The target is the UPF0102 protein FJY46_01195 from Betaproteobacteria.

Target sequence: MEKTLADSKRRAQQAAQRGRQAEDQACDWLTRQGLVLVERNSRFRGGEIDLVMRDKTSIVFVEVRYRSHMAYGGALASLNPKKQSRIRHAASCYLQRTYGNCHWPSCRFDVILIQAGTLSWIPGAF

Starting minibinder sequence: MSPAQEVIKFLRESTPEARRMKAAGEEFLRENPGATLVELIAYLAEKLGMSLPEVVELMQKHYRPPQ

Co-folded model of the target and the binder:
């Protein structure tokens, strides 16, 4: 009984660690490309942003997609126009919170796709 | 010009695969002028029978923007 509870807690920690590992992998990759991390897991009503990064003077909002399977339409199938719109809304909320009525920097939306062990970077994805 | 339109416009037709990708992309964007780059990539993967990483790799290999 106690052994089974300890195993459940360990498995939950491992699942959370795998989720963070995917975001860490994406962040490390983009940092090697010259981007600087600003914030992770920014949440707003109706949307969230996985990574907020800076590319020189531009703000880059990054969506990280992970799939273990090779399938046509795989990891991008759920990144439909509605999901894109929610991410755009969250980005607007971030910019209002951070810059308000000051000059807003240019921004773009990138996707990091991790599928079957391959990382693909799609700059300006949407 | 959108990122999807830019990538297709400046895709070099160096190989038969690149030519097929450019032709398919032009057709899709003609019918869907507001399509985003991820929507284009998803379409091309299905249209050309390629995985998503393969489409991205082929695009990056042959995309040559002007200086």
């Amino acid at each position: 009984m106690e052994k089974t509870l300890a195993d459940s807690k360990r498995r939950a920690q491992q699942a959370a660690q795998r989720g963070r590992q995917a975001e860490d992998q994406a962040c490390d990759w983009l940092t090697r490309q010259g981007l600087v991390l600003v914030e992770r897991n920014s949440r707003f009503r109706g949307g969230e942003i996985d990574l907020v990064m800076r590319d020189k003077t531009s703000i880059v909002f990054v969506e990280v997609r992970y799939r273990s399977h090779m399938a046509y339409g795989g990891a991008l199938a759920s990144l439909n126009p509605k999901k894109q719109s929610r991410i755009r809304h969250a980005a607007s909320c971030y910019l209002q919170r951070t810059y308000g009525n000051c000059h807003w920097p240019s921004c773009r939306f990138d996707v990091i796709l991790i599928q079957a062990g391959t990382l693909s970077w799609i700059p300006g994805a949407f | 010009m959108s990122p999807a339109q830019e990538v297709i416009k400046f895709l070099r037709e160096s190989t038969p695969e690149a030519r097929r990708m450019k032709a398919a992309g032009e057709e899709f964007l003609r019918e869907n002028p507001g399509a985003t780059l991820v929507e284009l990539i998803a379409y091309l993967a299905e249209k050309l029978g390629m995985s998503l990483p393969e489409v991205v790799e082929l695009m990056q290999k042959h995309y040559r923007p002007p200086q």

All structures and mutation effects described here come from computation, and none has been measured in an experiment.

Mutant 1 applies p.Leu52Ile/p.Gln60Ile to the starting binder, the current lead. In the binder's fourth helix, Leu52 rests against the target's Gly74, Leu76 and Leu113, while Gln60 hydrogen-bonds to the backbone of target Trp121. What do two isoleucines do here?

Result: The mutant comes out behind in the prediction, with no reliable bound position. Isoleucine's side chain cannot form the hydrogen bond at 60, a plausible cause, although the change at 52 may contribute.

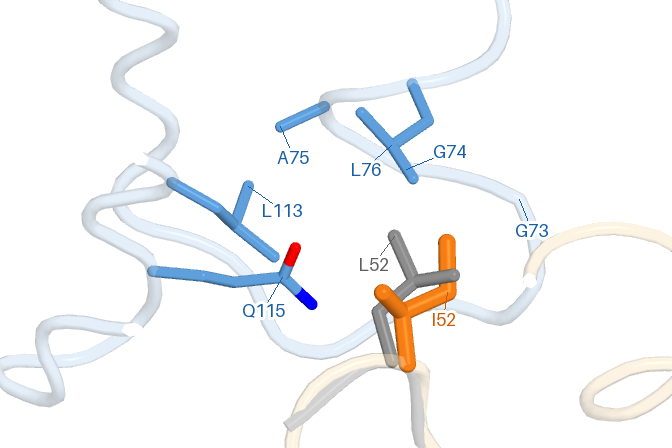
The p.Leu52Ile site, overlaid on the earlier design's pose near target Gly74, Leu76 and Leu113, with the old side chain gray, the new one orange and target residues blue. The close-ups each come from a single predicted structure, whose polar contacts are dashed; only those that persist from model to model count as bonds in the text.

Mutant 2 is p.Glu39Asn. Glu39, in the binder's third helix, only grazes the target's Pro81 and Gln84. How does a shorter, uncharged residue fare?

Result: The mutation is computed to be unfavorable, and the binder's placement becomes uncertain. Such faint contacts do not explain this, though asparagine's low preference for helices might.

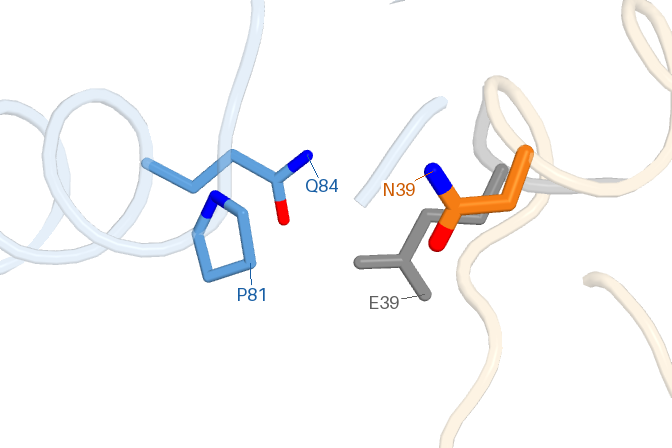
The p.Glu39Asn site beside target Pro81 and Gln84.

Mutant 3, p.Val38Leu/p.Ala45Tyr, enlarges two third-helix residues. Val38 touches the target's Leu79, Val111, Ile122 and Ala125 and shares a backbone hydrogen bond with Ala125. Ala45 just brushes target Tyr72. What follows from the added bulk?

Result: The pair is predicted to improve binding and becomes the current lead. Leu38 keeps the backbone bond and its contacts with target Leu79 and Ala125, exchanging Val111 and Ile122 for Leu76. Tyr45 makes no consistent contact, and binder Leu52 leaves target Gly74. Leucine's longer reach across this hydrophobic patch may explain the gain, but neither mutation is tested alone.

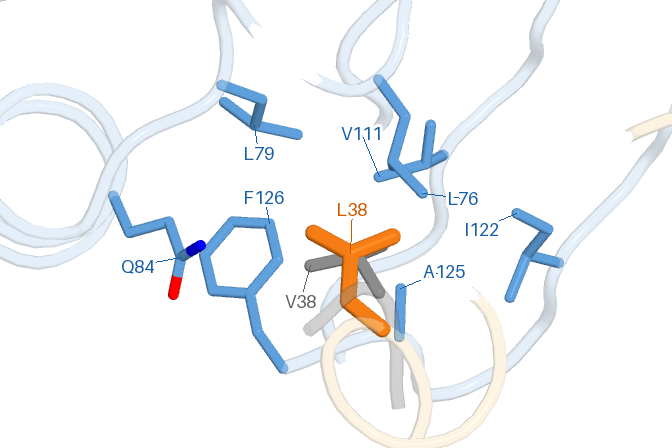
The p.Val38Leu site among target Leu76, Leu79, Val111, Ile122 and Ala125.

Mutant 4 is p.Ser51Asp/p.Pro53Ile. The binder's loop residue Ser51 skims target Met70, and Pro53, early in the fourth helix, lies against target Thr118. What happens with an acid at 51 and a branched side chain at 53?

Result: The mutant falls far behind in the prediction and has no dependable docking arrangement. Proline's rigid ring may help set the start of this helix, though the new charge could also be responsible.

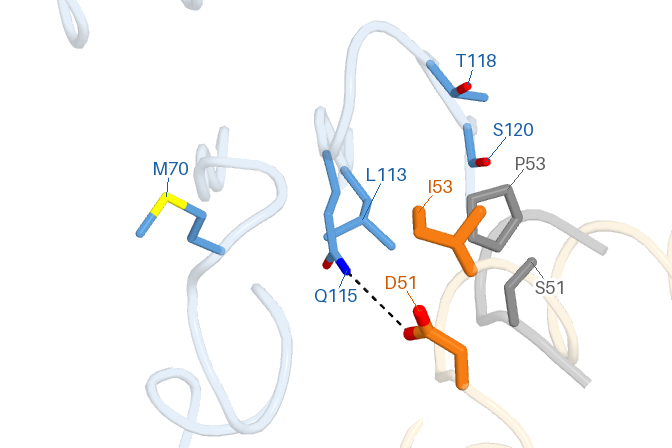
The p.Ser51Asp/p.Pro53Ile sites with target Met70, Gln115 and Thr118.

Mutant 5 is p.Thr36Ser/p.Gln60Glu. Thr36, in the loop before the binder's third helix, leans on target Phe126, and Gln60 still bonds to the backbone of target Trp121. Are these close chemical relatives interchangeable with the originals?

Result: The mutations are predicted to be very harmful, leaving the complex poorly defined. Serine lacks threonine's methyl group, and charged glutamate cannot donate a hydrogen bond as glutamine can. Either loss could matter.

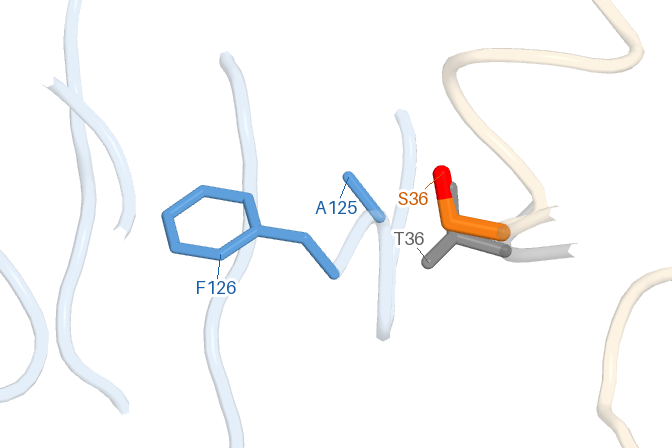
The p.Thr36Ser site next to target Ala125 and Phe126.

Mutant 6 carries only p.Gln60His. How does a polar ring compare with the amide that bonds to the backbone of target Trp121?

Result: Histidine is predicted to boost binding greatly, and this mutant takes over as the current lead. His60 preserves the hydrogen bond and also lies against target Pro123. Its compact ring probably succeeds by supplying a bonding nitrogen and a flat packing surface together.

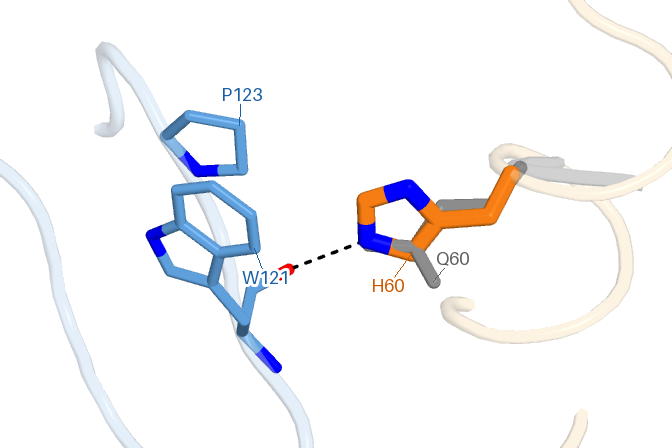
The p.Gln60His site with target Trp121 and Pro123.

Mutant 7 is p.Pro3Leu/p.Leu52Ile. Pro3, in the binder's first helix, hardly reaches target Gly124, while Leu52 now rests on target Leu76. What is the effect of these aliphatic replacements?

Result: The pair is computed to be unfavorable, even though Leu3 settles against target Gly124 and Ile52 touches target Tyr72, Leu76 and Leu113. The added contacts do not account for the outcome. Both mutants containing Ile52 trail their leads, so branching close to the backbone may suit this helix poorly, but each includes another mutation.

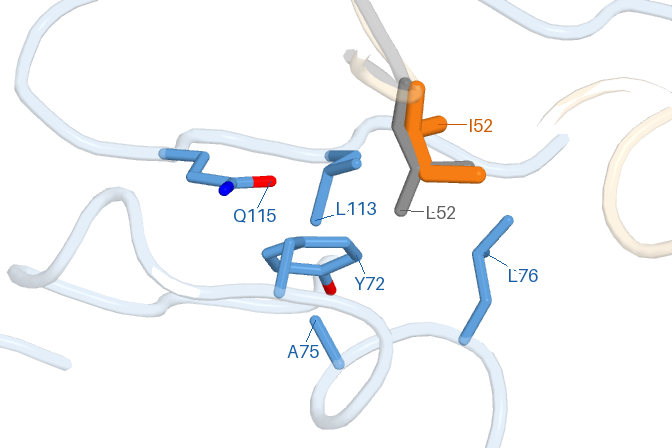
The p.Leu52Ile site near target Tyr72, Leu76 and Leu113.

Mutant 8 is p.Thr36Trp/p.His60Trp. Thr36 contacts target Phe126, and His60 engages target Trp121 and Pro123. How do two large aromatic side chains perform?

Result: They are predicted to impair binding severely, and no trustworthy bound arrangement emerges. Tryptophan can donate a hydrogen bond, but its double ring may be too bulky at one or both sites.

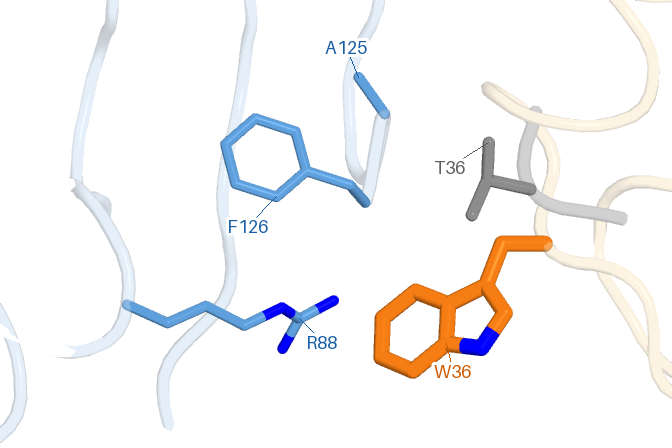
The p.Thr36Trp site with target Arg88, Ala125 and Phe126.

Mutant 9 is p.Leu37Val/p.Pro53Gln. In the binder's third helix, Leu37 touches the target's Ile122 and Ala125 and forms a backbone hydrogen bond with Ala125. Pro53 meets target Thr118. What comes of shortening one and making the other polar?

Result: The mutant comes out far behind in the prediction. Val37 keeps both interactions with target Ala125 but no longer reaches Ile122, while Gln53 still meets target Thr118. The lost hydrophobic contact is a likely cost, perhaps compounded by removing proline's rigidity.

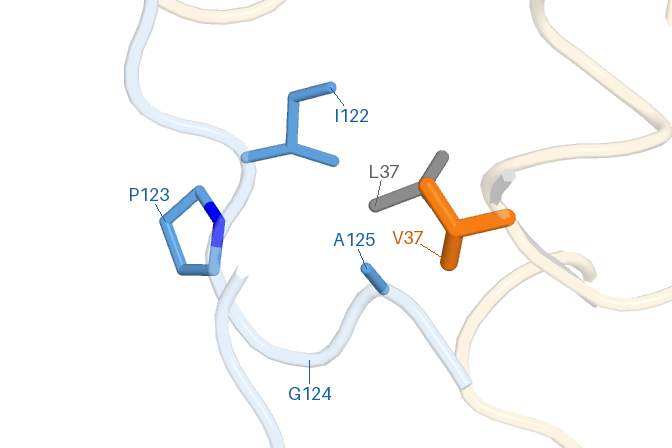
The p.Leu37Val site beside target Ile122, Pro123, Gly124 and Ala125.

Mutant 10 is p.Leu52Glu. What happens when the binder leucine resting on target Leu76 gives way to a charged residue?

Result: The mutation is predicted to be harmless but brings no gain, so the current lead stays. Glu52 touches the target's Gly74 and Leu76 and hydrogen-bonds to the backbone of Ala75 and Leu76. Meanwhile, binder Pro53 loses target Thr118, and binder His60 loses target Pro123. The new bonds may simply offset the lost packing.

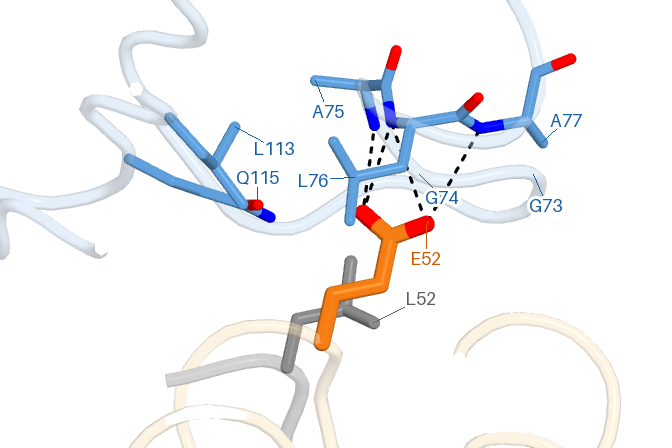
The p.Leu52Glu site with target Gly74, Ala75 and Leu76.

Mutant 11 is p.Ile41Leu/p.Leu52Met. Ile41, in the binder's third helix, sits against target Ile122, and Leu52 against target Leu76. Does reshaping these hydrophobic side chains matter?

Result: The pair comes out about level in the prediction and is not adopted. Leu41 retains target Ile122, Met52 touches target Leu76 and Leu113, and binder Pro53 picks up target Gln115. Similarly sized nonpolar residues apparently cover this surface about equally well.

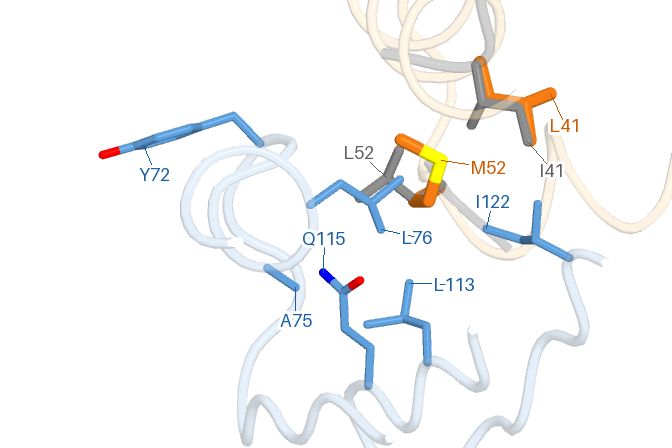
The p.Ile41Leu/p.Leu52Met sites near target Leu76, Leu113 and Ile122.

Mutant 12, p.Leu38Val/p.Tyr45Ala, restores two starting residues. Leu38 contacts the target's Leu76, Leu79 and Ala125, and in the current lead Tyr45 touches target Gly73 and hydrogen-bonds to its backbone. How does the reversal fare with binder His60 present?

Result: It is predicted to diminish binding. Val38 keeps target Leu76 and Ala125, including the backbone bond, but loses Leu79, and Ala45 has no lasting contact. This agrees with mutant 3 and suggests that the larger pair covers the target better, without separating their contributions.

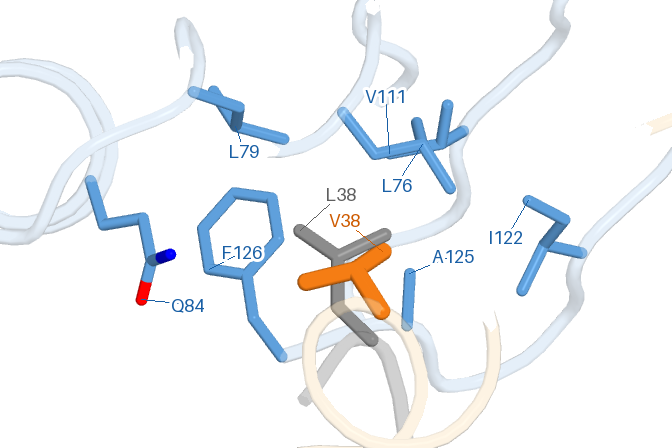
The p.Leu38Val site among target Leu76, Leu79 and Ala125.

Mutant 13 is p.Pro3Arg/p.Ala42Met. Pro3 makes only glancing contact with target Gly124, and Ala42, in the binder's third helix, has no regular partner on the target. What do longer side chains do at these positions?

Result: They are predicted to be helpful, making this the current lead. Arg3 lies against target Gly124, and Met42 reaches target Gly73 and Leu76. Flexible, nonpolar methionine plausibly fills space that alanine leaves empty, although arginine may share the credit.

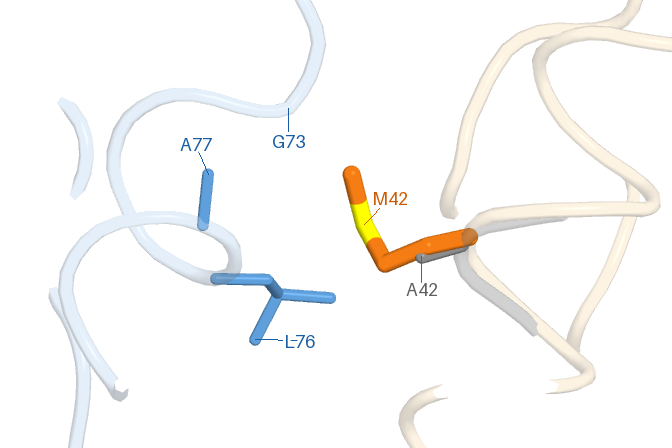
The p.Ala42Met site with target Gly73, Leu76 and Ala77.

Mutant 14 is p.Val56Leu. Val56, in the binder's fourth helix, sits on Ser120 and Ile122 of a target strand. What difference does one more carbon make?

Result: The mutation is computed to be strongly unfavorable. Leu56 touches only Ile122 on the target. Along the same binder helix, Leu52 loses target Leu113, Pro53 loses target Thr118, and His60 loses its bond to target Trp121. The longer side chain probably pushes the helix away from the target.

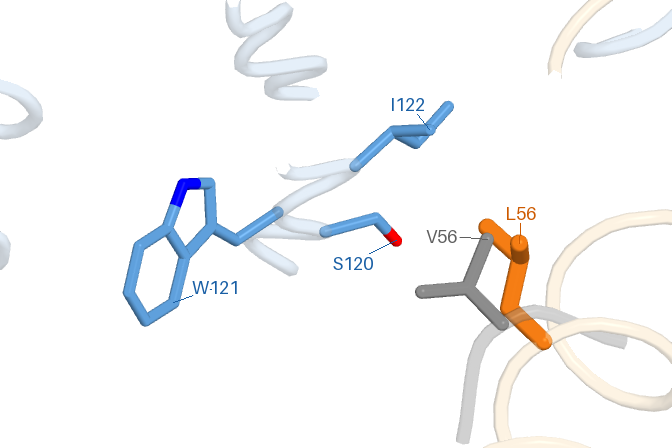
The p.Val56Leu site against target Ser120, Trp121 and Ile122.

Mutant 15 is p.Thr36Ile/p.Leu38Ile. Thr36 rests on target Phe126, while Leu38 meets the target's Leu76, Leu79 and Ala125. How does isoleucine serve in their place?

Result: The mutant comes out behind in the prediction. Both isoleucines keep the earlier contacts, but binder Leu37, between them, loses its backbone hydrogen bond to target Ala125. Losing threonine's hydroxyl, which may stabilize the start of the helix, or changing the branching at 38 could shift this stretch of backbone.

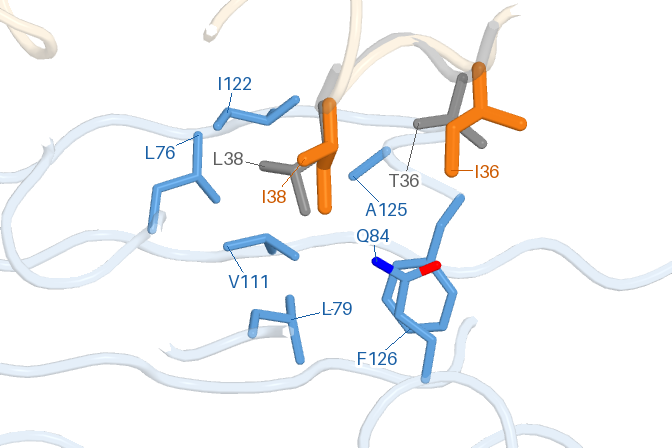
The p.Thr36Ile/p.Leu38Ile sites with target Leu76, Leu79, Ala125 and Phe126.

Mutant 16 is p.Leu37Met/p.Leu38Phe. Leu37 contacts target Ile122, Leu38 contacts target Leu76 and Leu79, and both touch and hydrogen-bond to target Ala125. What happens with a flexible chain and an aromatic ring here?

Result: The pair is predicted to impair binding sharply. The interactions with target Ala125 survive, but Met37 loses target Ile122, Phe38 loses target Leu76, and binder Arg3 leaves target Gly124. Leucine's shape seems to fit these sites better, so hydrophobic character alone is probably insufficient.

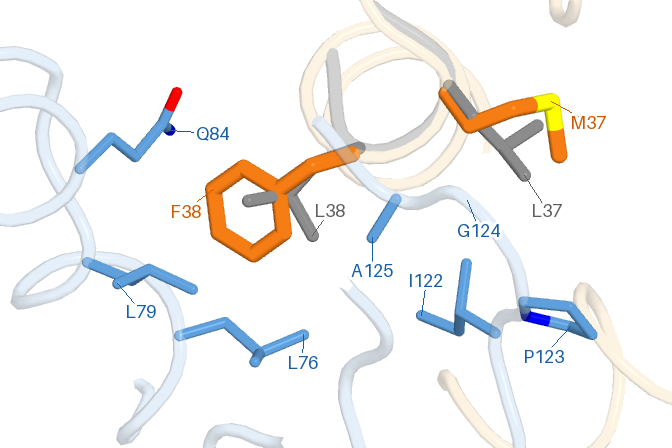
The p.Leu37Met/p.Leu38Phe sites among target Leu76, Leu79, Ile122 and Ala125.

The best design overall is mutant 13, carrying p.Pro3Arg/p.Val38Leu/p.Ala42Met/p.Ala45Tyr/p.Gln60His relative to the start. It comes out far ahead of the starting binder in the prediction, and its interface is modelled with confidence.

Its sequence is: MSRAQEVIKFLRESTPEARRMKAAGEEFLRENPGATLLELIMYLYEKLGMSLPEVVELMHKHYRPPQ

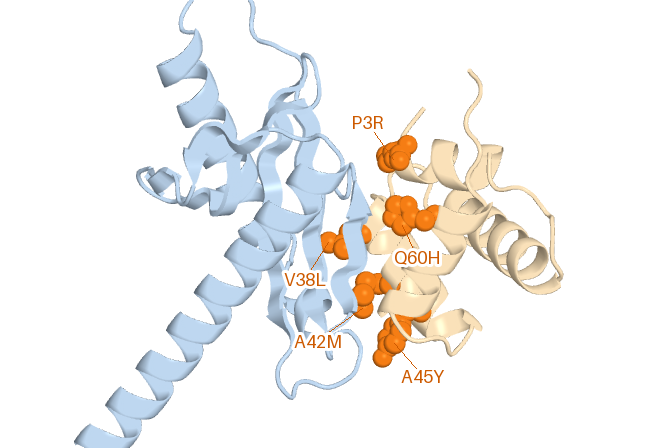
The whole final complex, with the target pale blue, the binder pale orange and side chains that differ from the start shown as orange spheres.

The predictions favor a binder whose third and fourth helices cover the target's hydrophobic Leu76, Leu79, Leu113 and Ile122 while hydrogen-bonding to its exposed backbone. In the third helix, they favor leucines at 37 and 38, both bonded through their backbones to target Ala125, with Thr36 just ahead of them on target Phe126. An aliphatic residue at 41 covers target Ile122. Met42 and Tyr45 extend the interface toward target Leu76, Gly73 and Tyr72, and binder Arg3 reaches target Gly124, though each of these three is supported only as part of a pair.

In the fourth helix, the clearest predicted preferences are histidine at 60, bonding to target Trp121 and resting on Pro123, and compact valine at 56, over target Ser120 and Ile122. Position 52 is more permissive, accepting leucine, methionine or glutamate.

The predictions argue against lengthening Val56 to leucine or replacing Glu39 with asparagine. With less certainty, since the evidence comes from paired mutations, they also disfavor replacing binder Thr36, Leu37, Leu38 or Pro53, placing isoleucine at 52, and placing a nonpolar, acidic or very bulky side chain at 60.